# Interface substitutions in a nanobody designed against glutamate-ammonia-ligase adenylyltransferase

The target is glutamate-ammonia-ligase adenylyltransferase from Betaproteobacteria.

Target sequence: MRQKMLDGHPNNSELFDLKHDRGGIVDVEFIVQYLLLAHAARYPQLADNIGNLALLKRAGELGLIPGELASRVAEAYRDYRRLQHTMRLQGSEKARVPTGEIATHAEAVQALWQQVFTAGS

Starting nanobody (numbered sequentially, not by an antibody scheme): QVQLVESGGGLVQPGGSLRLSCAASGSDISKLYTGWYRQAPGEQRESVASMFSDGGTDYADSVKGRFTISRDNAKNTVALQMNSLKPEDTAVYYCHALDYFRDPGINYWGQGTQVTVSS

Backbone model:
């Protein structure tokens, strides 16, 4: 019943777990880890200790992922981290926000996930 | 459930053009992330072009300037205009969609349409 309600109610105000929900921080971190493992031998600049945002941008510049998608996922990660830190400073134990506030971020992360992990499907 | 049906594939000479179309049903295309993938024999399926729900577009480097993705919300279709076609563009082309709000984590695919670029 809940899944059918979610399926029928786009833009619903349910809370999004910034870290664990599909399209969140953990998904971005898995994408970054994959890109590093798949490409660092050929592109050593990815293996420098440059952080997740810089790695995404370099992967886009190198053509390993599409440039607009790289930019959108980097922005999503930056915003997720900012929101997570802001909520911890306000005493929140769990970083959850209304889904409508981050829906376009989650879309971009899920789209990049599809391109990186499910090629050929 | 979103269903996708491609059309417009075929045989064309190098330098020619084709227009692929993908009819969506079961959801409003203006609310979807949509795109085109292709798969050549013996290769992995790769993204070619995509359109975000907000209308933004993205392209693989190999097709920039030659291919254009567009959306017709009234017909509930997404299209790929392919110009200056090269033999390397030969592949089965698949329509793809995501609906994050309704079906997070689920990918929708068409059956594919063959594009062959040969002299």
């Amino acid at each position: 019943m809940r899944q059918k309600m979610l399926d029928g109610h786009p833009n619903n105000s349910e809370l999004f777990d910034l870290k664990h929900d599909r399209g969140g921080i953990v998904d971005v971190e898995f994408i970054v880890q994959y890109l590093l493992l798949a490409h660092a031998a050929r592109y050593p600049q990815l293996a420098d200790n440059i952080g997740n945002l810089a790695l995404l941008k370099r992967a886009g510049e190198l053509g390993l992922i599409p440039g607009e998608l790289a930019s959108r996922v980097a922005e999503a990660y930056r915003d997720y981290r900012r929101l997570q830190h802001t909520m911890r400073l306000q005493g929140s134990e769990k970083a959850r926000v209304p889904t409508g506030e981050i829906a376009t971020h989650a879309e971009a992360v899920q789209a990049l996930w599809q391109q990186v992990f499910t090629a050929g499907s | 459930q979103v269903q996708l049906v491609e059309s417009g594939g075929g045989l064309v000479q190098p330098g020619g053009s084709l227009r692929l179309s993908c009819a969506a049903s079961g959801s409003d295309i203006s609310k979807l992330y949509t795109g085109w993938y292709r798969q050549a024999p013996g290769e992995q399926r790769e993204s070619v072009a995509s359109m975000f729900s907000d209308g933004g577009t993205d392209y693989a480097d190999s097709v920039k300037g030659r291919f254009t993705i567009s959306r017709d919300n009234a017909k509930n279709t997404v299209a790929l205009q392919m110009n200056s076609l090269k033999p390397e563009d030969t592949a089965v082309y698949y329509c793809h969609a995501l609906d994050y709000f309704r079906d997070p984590g689920i990918n929708y695919w068409g059956q594919g349409t063959q594009v062959t670029v040969s002299s």

All structures and binding effects described here are computed predictions, not measurements.

## Contacts across the binding loops

Trial 1, p.Asp58Tyr + p.Asn107Ser in the nanobody, is predicted to be roughly neutral, and the starting design remains the parent sequence. Tyr58 gives up the aspartate's hydrogen bonds to the backbone of target Glu68 and Leu69 but reaches target Gln115. The smaller Ser107 still hydrogen-bonds to target Gln114, without packing against it. Gains and losses may cancel.

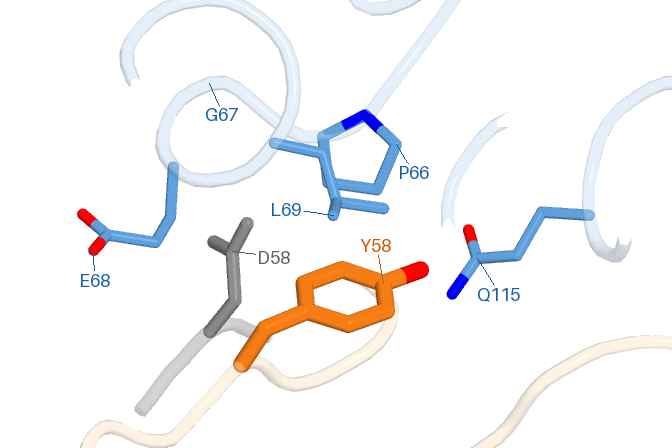
View of p.Asp58Tyr, with the old side chain in gray, the new one in orange, and target residues including Pro66, Glu68 and Gln115 in blue. In every panel, a dashed line is a polar contact in that particular model; a bond that most other predictions lack is treated as absent in the text.

Trial 2, p.Tyr33Gln + p.Asp103Asn, is predicted to impair binding severely. In the parent sequence, Tyr33 lies against target Glu107 and Ala111, while Asp103 only grazes target Gln110. Losing the ring is the likelier cause, although the variant cannot be placed reliably on the target.

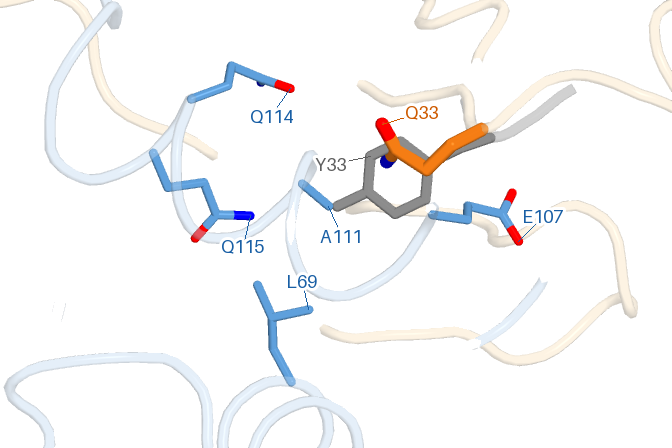
The site of p.Tyr33Gln, with target Glu107, Ala111 and Gln115.

In trial 3, p.Phe101Met + p.Asn107Met is predicted to improve binding, and the variant becomes the parent sequence. Met101 keeps the phenylalanine's contacts with target Thr99 and Ala103. Met107 rests on target Gln114 without the asparagine's hydrogen bond, and nanobody Tyr37 now meets target Ala119. Flexible nonpolar side chains may fit these surfaces better, but neither substitution can be credited alone.

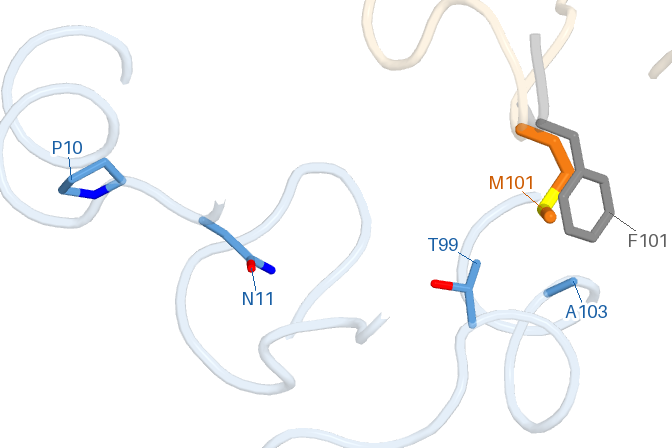
Target Thr99 and Ala103 around p.Phe101Met.

Trial 4, p.Tyr100Phe + p.Leu101 in place of methionine (p.Met101Leu), is predicted to boost binding, and both substitutions pass into the parent sequence. Nanobody Tyr100 lies against target Gln110, whereas Phe100 covers target Ala103 and Glu107 and hydrogen-bonds to Gln110 through its own backbone. Leu101 retains target Ala103 but not Thr99. Removing the hydroxyl plausibly lets the ring settle along this helix.

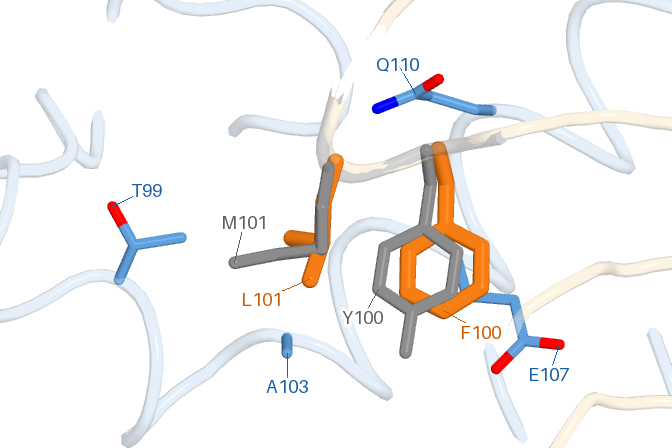
View of p.Tyr100Phe + p.Met101Leu with target Thr99, Ala103, Glu107 and Gln110.

## CDR1 and the neighbouring loops

With p.Tyr33Ala + p.Gly56Leu, in trial 5, predicted affinity is much lower. Alanine removes the Tyr33 ring and its hydrogen bond, in this parent sequence, to target Gln115. Leucine adds bulk where Gly56 skims target Arg72. Either could matter, and no dependable model of the complex emerges.

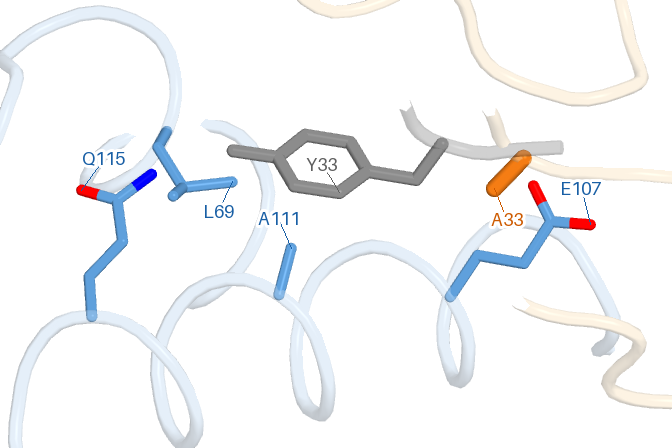
Target Glu107, Ala111 and Gln115 around p.Tyr33Ala.

Trial 6, p.Leu32Thr + p.Phe100Tyr, is predicted to diminish binding. Nanobody residue 32 stays marginal to target Glu107. Tyr100 leaves target Ala103 and Glu107 for Phe16, Ala106 and Gln110, and trades the hydrogen bond to Gln110 for one to the backbone of target Arg22. As in trial 4, the hydroxyl seems to favor a less useful ring position.

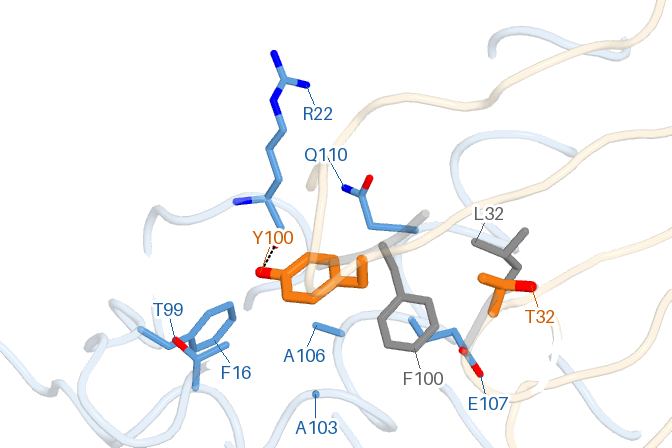
View of p.Leu32Thr + p.Phe100Tyr with target Phe16, Arg22, Ala103 and Glu107.

In trial 7, p.Tyr33Asp + p.Phe52Trp is predicted to be strongly deleterious. The binding mode is uncertain, but Asp33 would bring a negative charge near target Glu107. Tryptophan may also be too large for the place Phe52 occupies among target Glu68, Leu69, Arg72 and Glu107.

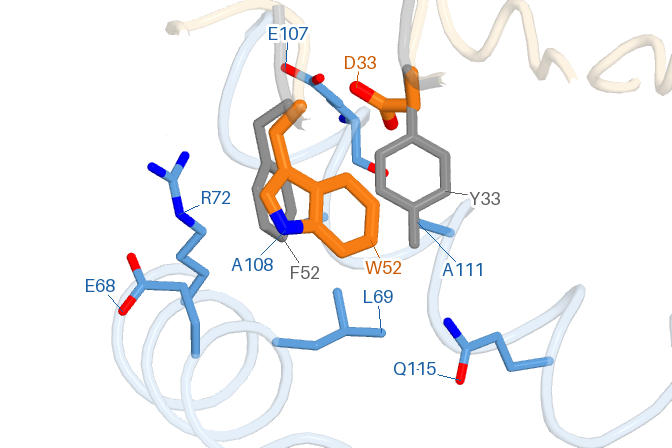
The p.Tyr33Asp + p.Phe52Trp variant overlaid on the earlier pose, with target Leu69, Arg72 and Glu107.

The trial 8 variant, p.Leu32Asp + p.Leu101Ile, is predicted to bind far worse. Ile101, branched closer to the backbone than leucine, keeps only a glancing contact with target Ala103. Asp32 remains peripheral like the leucine it replaces, but may be repelled by target Glu107.

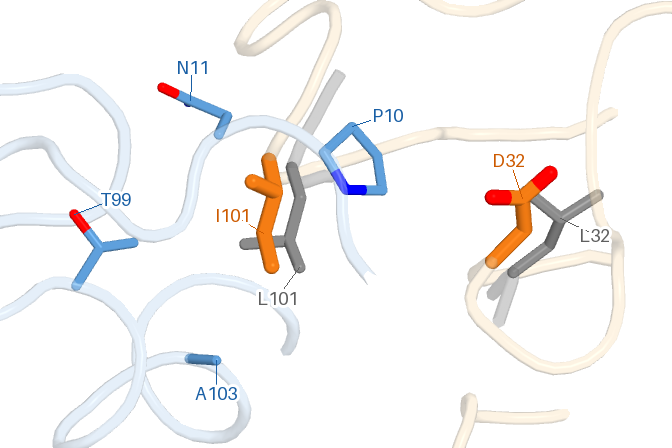
View of p.Leu32Asp + p.Leu101Ile with target Thr99 and Ala103.

Trial 9, p.Tyr33Ala + p.Asp58Asn, is predicted to diminish binding sharply. Ala33 still meets target Glu107 but no longer reaches Ala111 or Gln115. Asn58 loses the hydrogen bonds to the backbone of target Glu68 and Leu69, and the nanobody shifts. Since trial 1 tolerates losing those bonds, removal of Tyr33 is the stronger suspect.

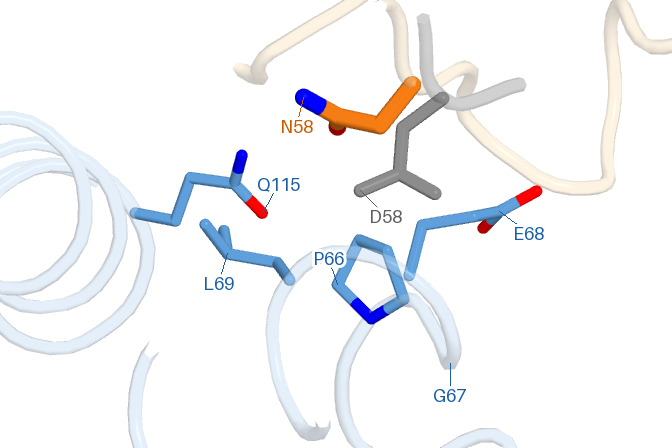
The site of p.Asp58Asn, with target Pro66, Glu68 and Leu69.

For p.Phe52Trp + p.Phe100Lys, in trial 10, predicted affinity is far lower. Both original rings lie against target Glu107; one is enlarged and the other gives way to a flexible, charged chain. Disrupted packing is plausible, though the modelled complex is too uncertain to show it.

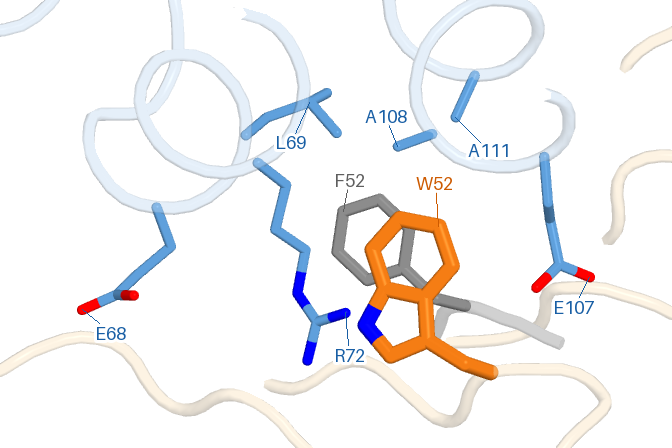
Target Glu68, Leu69, Arg72 and Glu107 around p.Phe52Trp.

Trial 11, p.Leu32Phe + p.Tyr33Gly, is predicted to impair binding greatly. Gly33 loses the tyrosine's hold on target Ala111 and Gln115, and both new residues merely brush target Glu107. An aromatic ring next door apparently cannot stand in for Tyr33. Nanobody Asp103 also comes near the like-charged target Asp21.

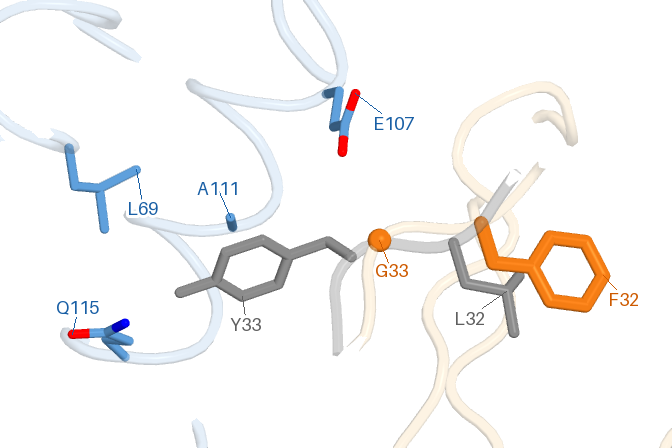
View of p.Leu32Phe + p.Tyr33Gly with target Glu107, Ala111 and Gln115.

## CDR2 and the CDR3 tip

In trial 12, p.Phe52Tyr + p.Pro104Val is predicted to be highly deleterious. Val104 keeps the proline's contact with target Arg22, but Tyr52 leaves target Glu68 and Leu69 for Thr104 and Ala108 as the nanobody moves. The salt bridge to target Arg72 passes from nanobody Asp54 to Asp58, which also sits near the acidic target Glu68. The added hydroxyl may drive this rearrangement.

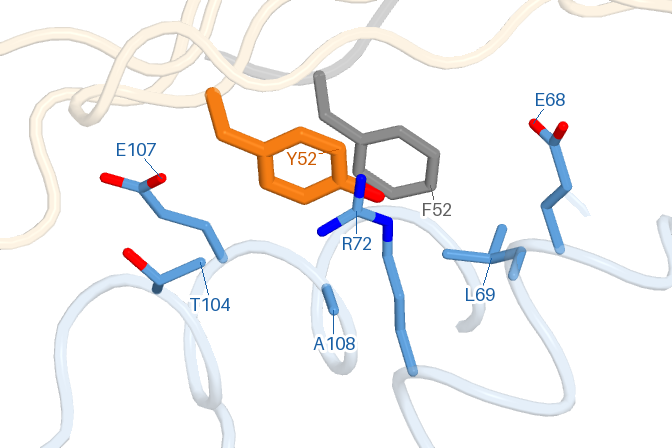
The site of p.Phe52Tyr, with target Glu68, Arg72, Thr104 and Ala108.

The trial 13 variant, p.Ser50Arg + p.Leu101Ala, is predicted to bind much worse. Arg50 hydrogen-bonds to target Gln115, which serine scarcely reaches, but nanobody Tyr33 loses its own bond to that residue. Ala101 appears too short to hold target Ala103, and nanobody Phe52 loses target Glu68 and Glu107. The new contacts apparently fail to compensate.

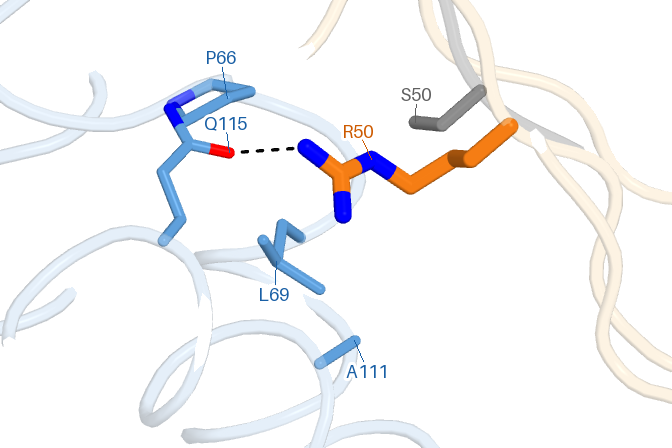
Target Leu69, Ala111 and Gln115 around p.Ser50Arg.

Trial 14, p.Phe52Asp + p.Ser53Asn, is predicted to diminish binding drastically. No trustworthy placement results. Aspartate would replace a ring with a negative charge between target Glu68 and Glu107, while asparagine may disturb the side-chain and backbone hydrogen bonds from nanobody Ser53 to target Glu107.

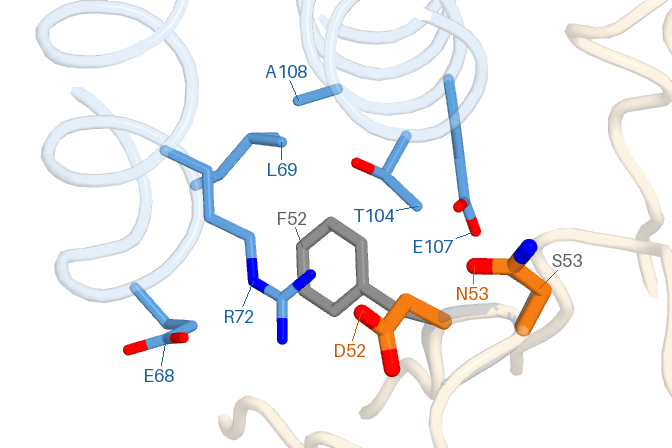
The p.Phe52Asp + p.Ser53Asn variant overlaid on the earlier pose, with target Glu68, Arg72 and Glu107.

With p.Ser53Arg + p.Phe100Asp, in trial 15, predicted affinity is much lower, and the geometry is again unresolved. Although arginine complements the charge of target Glu107, it may not fit where the small serine does. Asp100 would also exchange aromatic packing on that glutamate for a like charge.

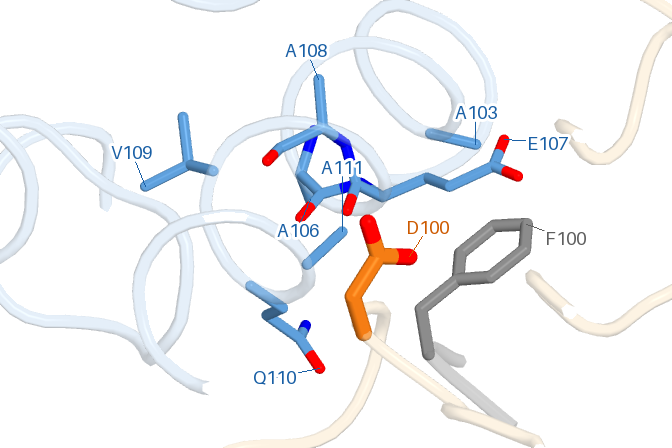
View of p.Phe100Asp, with the variant overlaid on the earlier pose, beside target Ala103, Glu107 and Gln110.

## CDR3 near target Gln110, Gln114 and Arg22

Trial 16, p.Leu32Tyr + p.Met107Asn, is predicted to impair binding. Tyr32 remains at the fringe of the interface. Asn107 regains its hydrogen bond to target Gln114, but the backbone bonds from nanobody Gly105 to target Gln114 and from Phe100 to target Gln110 disappear. Together with trial 3, this suggests a preference for methionine without isolating it.

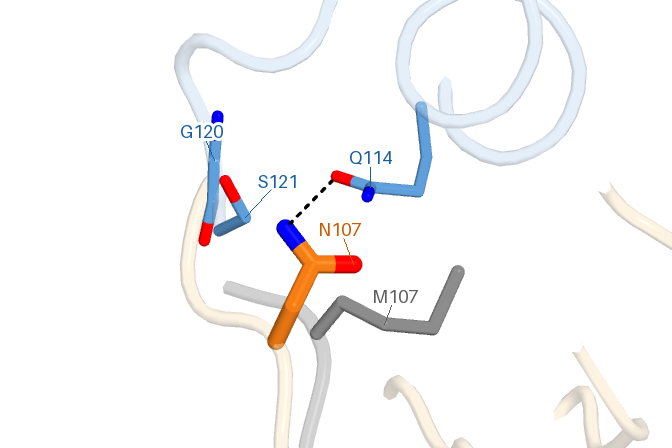
The site of p.Met107Asn, with target Gln114, Gly120 and Ser121.

In trial 17, p.Leu98Asn + p.Phe100Leu is predicted to be strongly deleterious. Asn98 exchanges the leucine's packing on target Gln110 and Ala111 for a hydrogen bond to target Gln114, while nanobody Gly105 loses its bond there. Leu100 touches target Glu107 and Gln110 but no longer Ala103. Reduced nonpolar coverage of the helix is a likely cost.

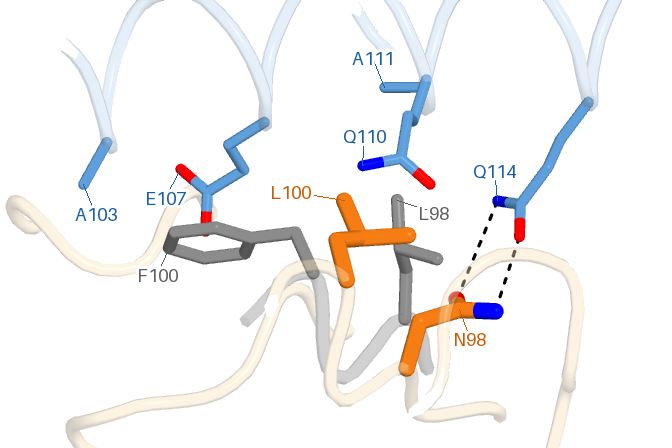
View of p.Leu98Asn + p.Phe100Leu with target Ala103, Gln110, Ala111 and Gln114.

The trial 18 variant, p.Leu32Arg + p.Pro104Tyr, is predicted to bind far worse. Like the residues they replace, Arg32 only grazes target Glu107 and Tyr104 rests on target Arg22. The nanobody shifts, but the local contacts do not explain the loss.

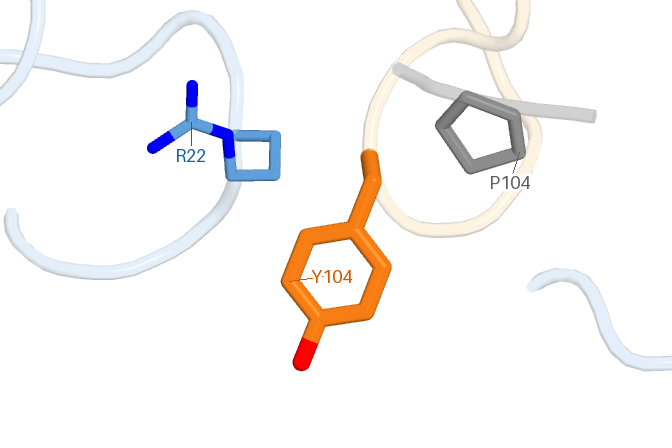
View of p.Pro104Tyr and target Arg22, with the earlier nanobody overlaid on the new pose.

## The interface as a whole

The best design is the parent sequence established in trial 4. It differs from the start by p.Tyr100Phe + p.Phe101Leu + p.Asn107Met and is predicted to bind far better, with a confidently modelled interface.

Final nanobody: QVQLVESGGGLVQPGGSLRLSCAASGSDISKLYTGWYRQAPGEQRESVASMFSDGGTDYADSVKGRFTISRDNAKNTVALQMNSLKPEDTAVYYCHALDFLRDPGIMYWGQGTQVTVSS

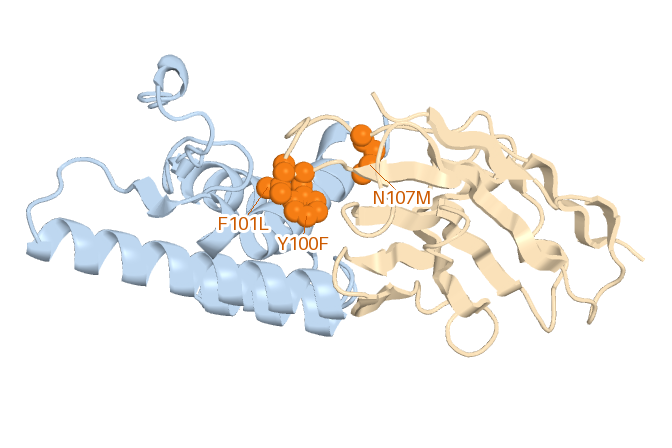
The final complex, with the target in pale blue, the nanobody in pale orange, and side chains that differ from the start as orange spheres.

The predictions favor nonpolar coverage of the target helix from Ala103 to Gln115, supplied by nanobody Leu98, Phe100, Leu101 and Met107. They also favor tyrosine at nanobody position 33, which combines packing with a hydrogen bond to target Gln115, and phenylalanine at 52, between target Leu69, Arg72 and Glu107. Every variant replacing either ring has much lower predicted affinity.

Short polar side chains complete the modelled interface: nanobody Ser53 bonds to target Glu107, Asp54 pairs with target Arg72, and the apparently more replaceable Asp58 engages the target backbone. Nanobody Pro104 meets target Arg22, and the Gly105 backbone bonds to target Gln110 and Gln114.

Because substitutions come in pairs, preferences at single positions remain inferences. The predictions nonetheless favor keeping acidic side chains away from target Glu107, leaving the rings at nanobody positions 52 and 100 without hydroxyls, and avoiding new side-chain hydrogen bonds that come at the expense of existing packing or backbone bonds.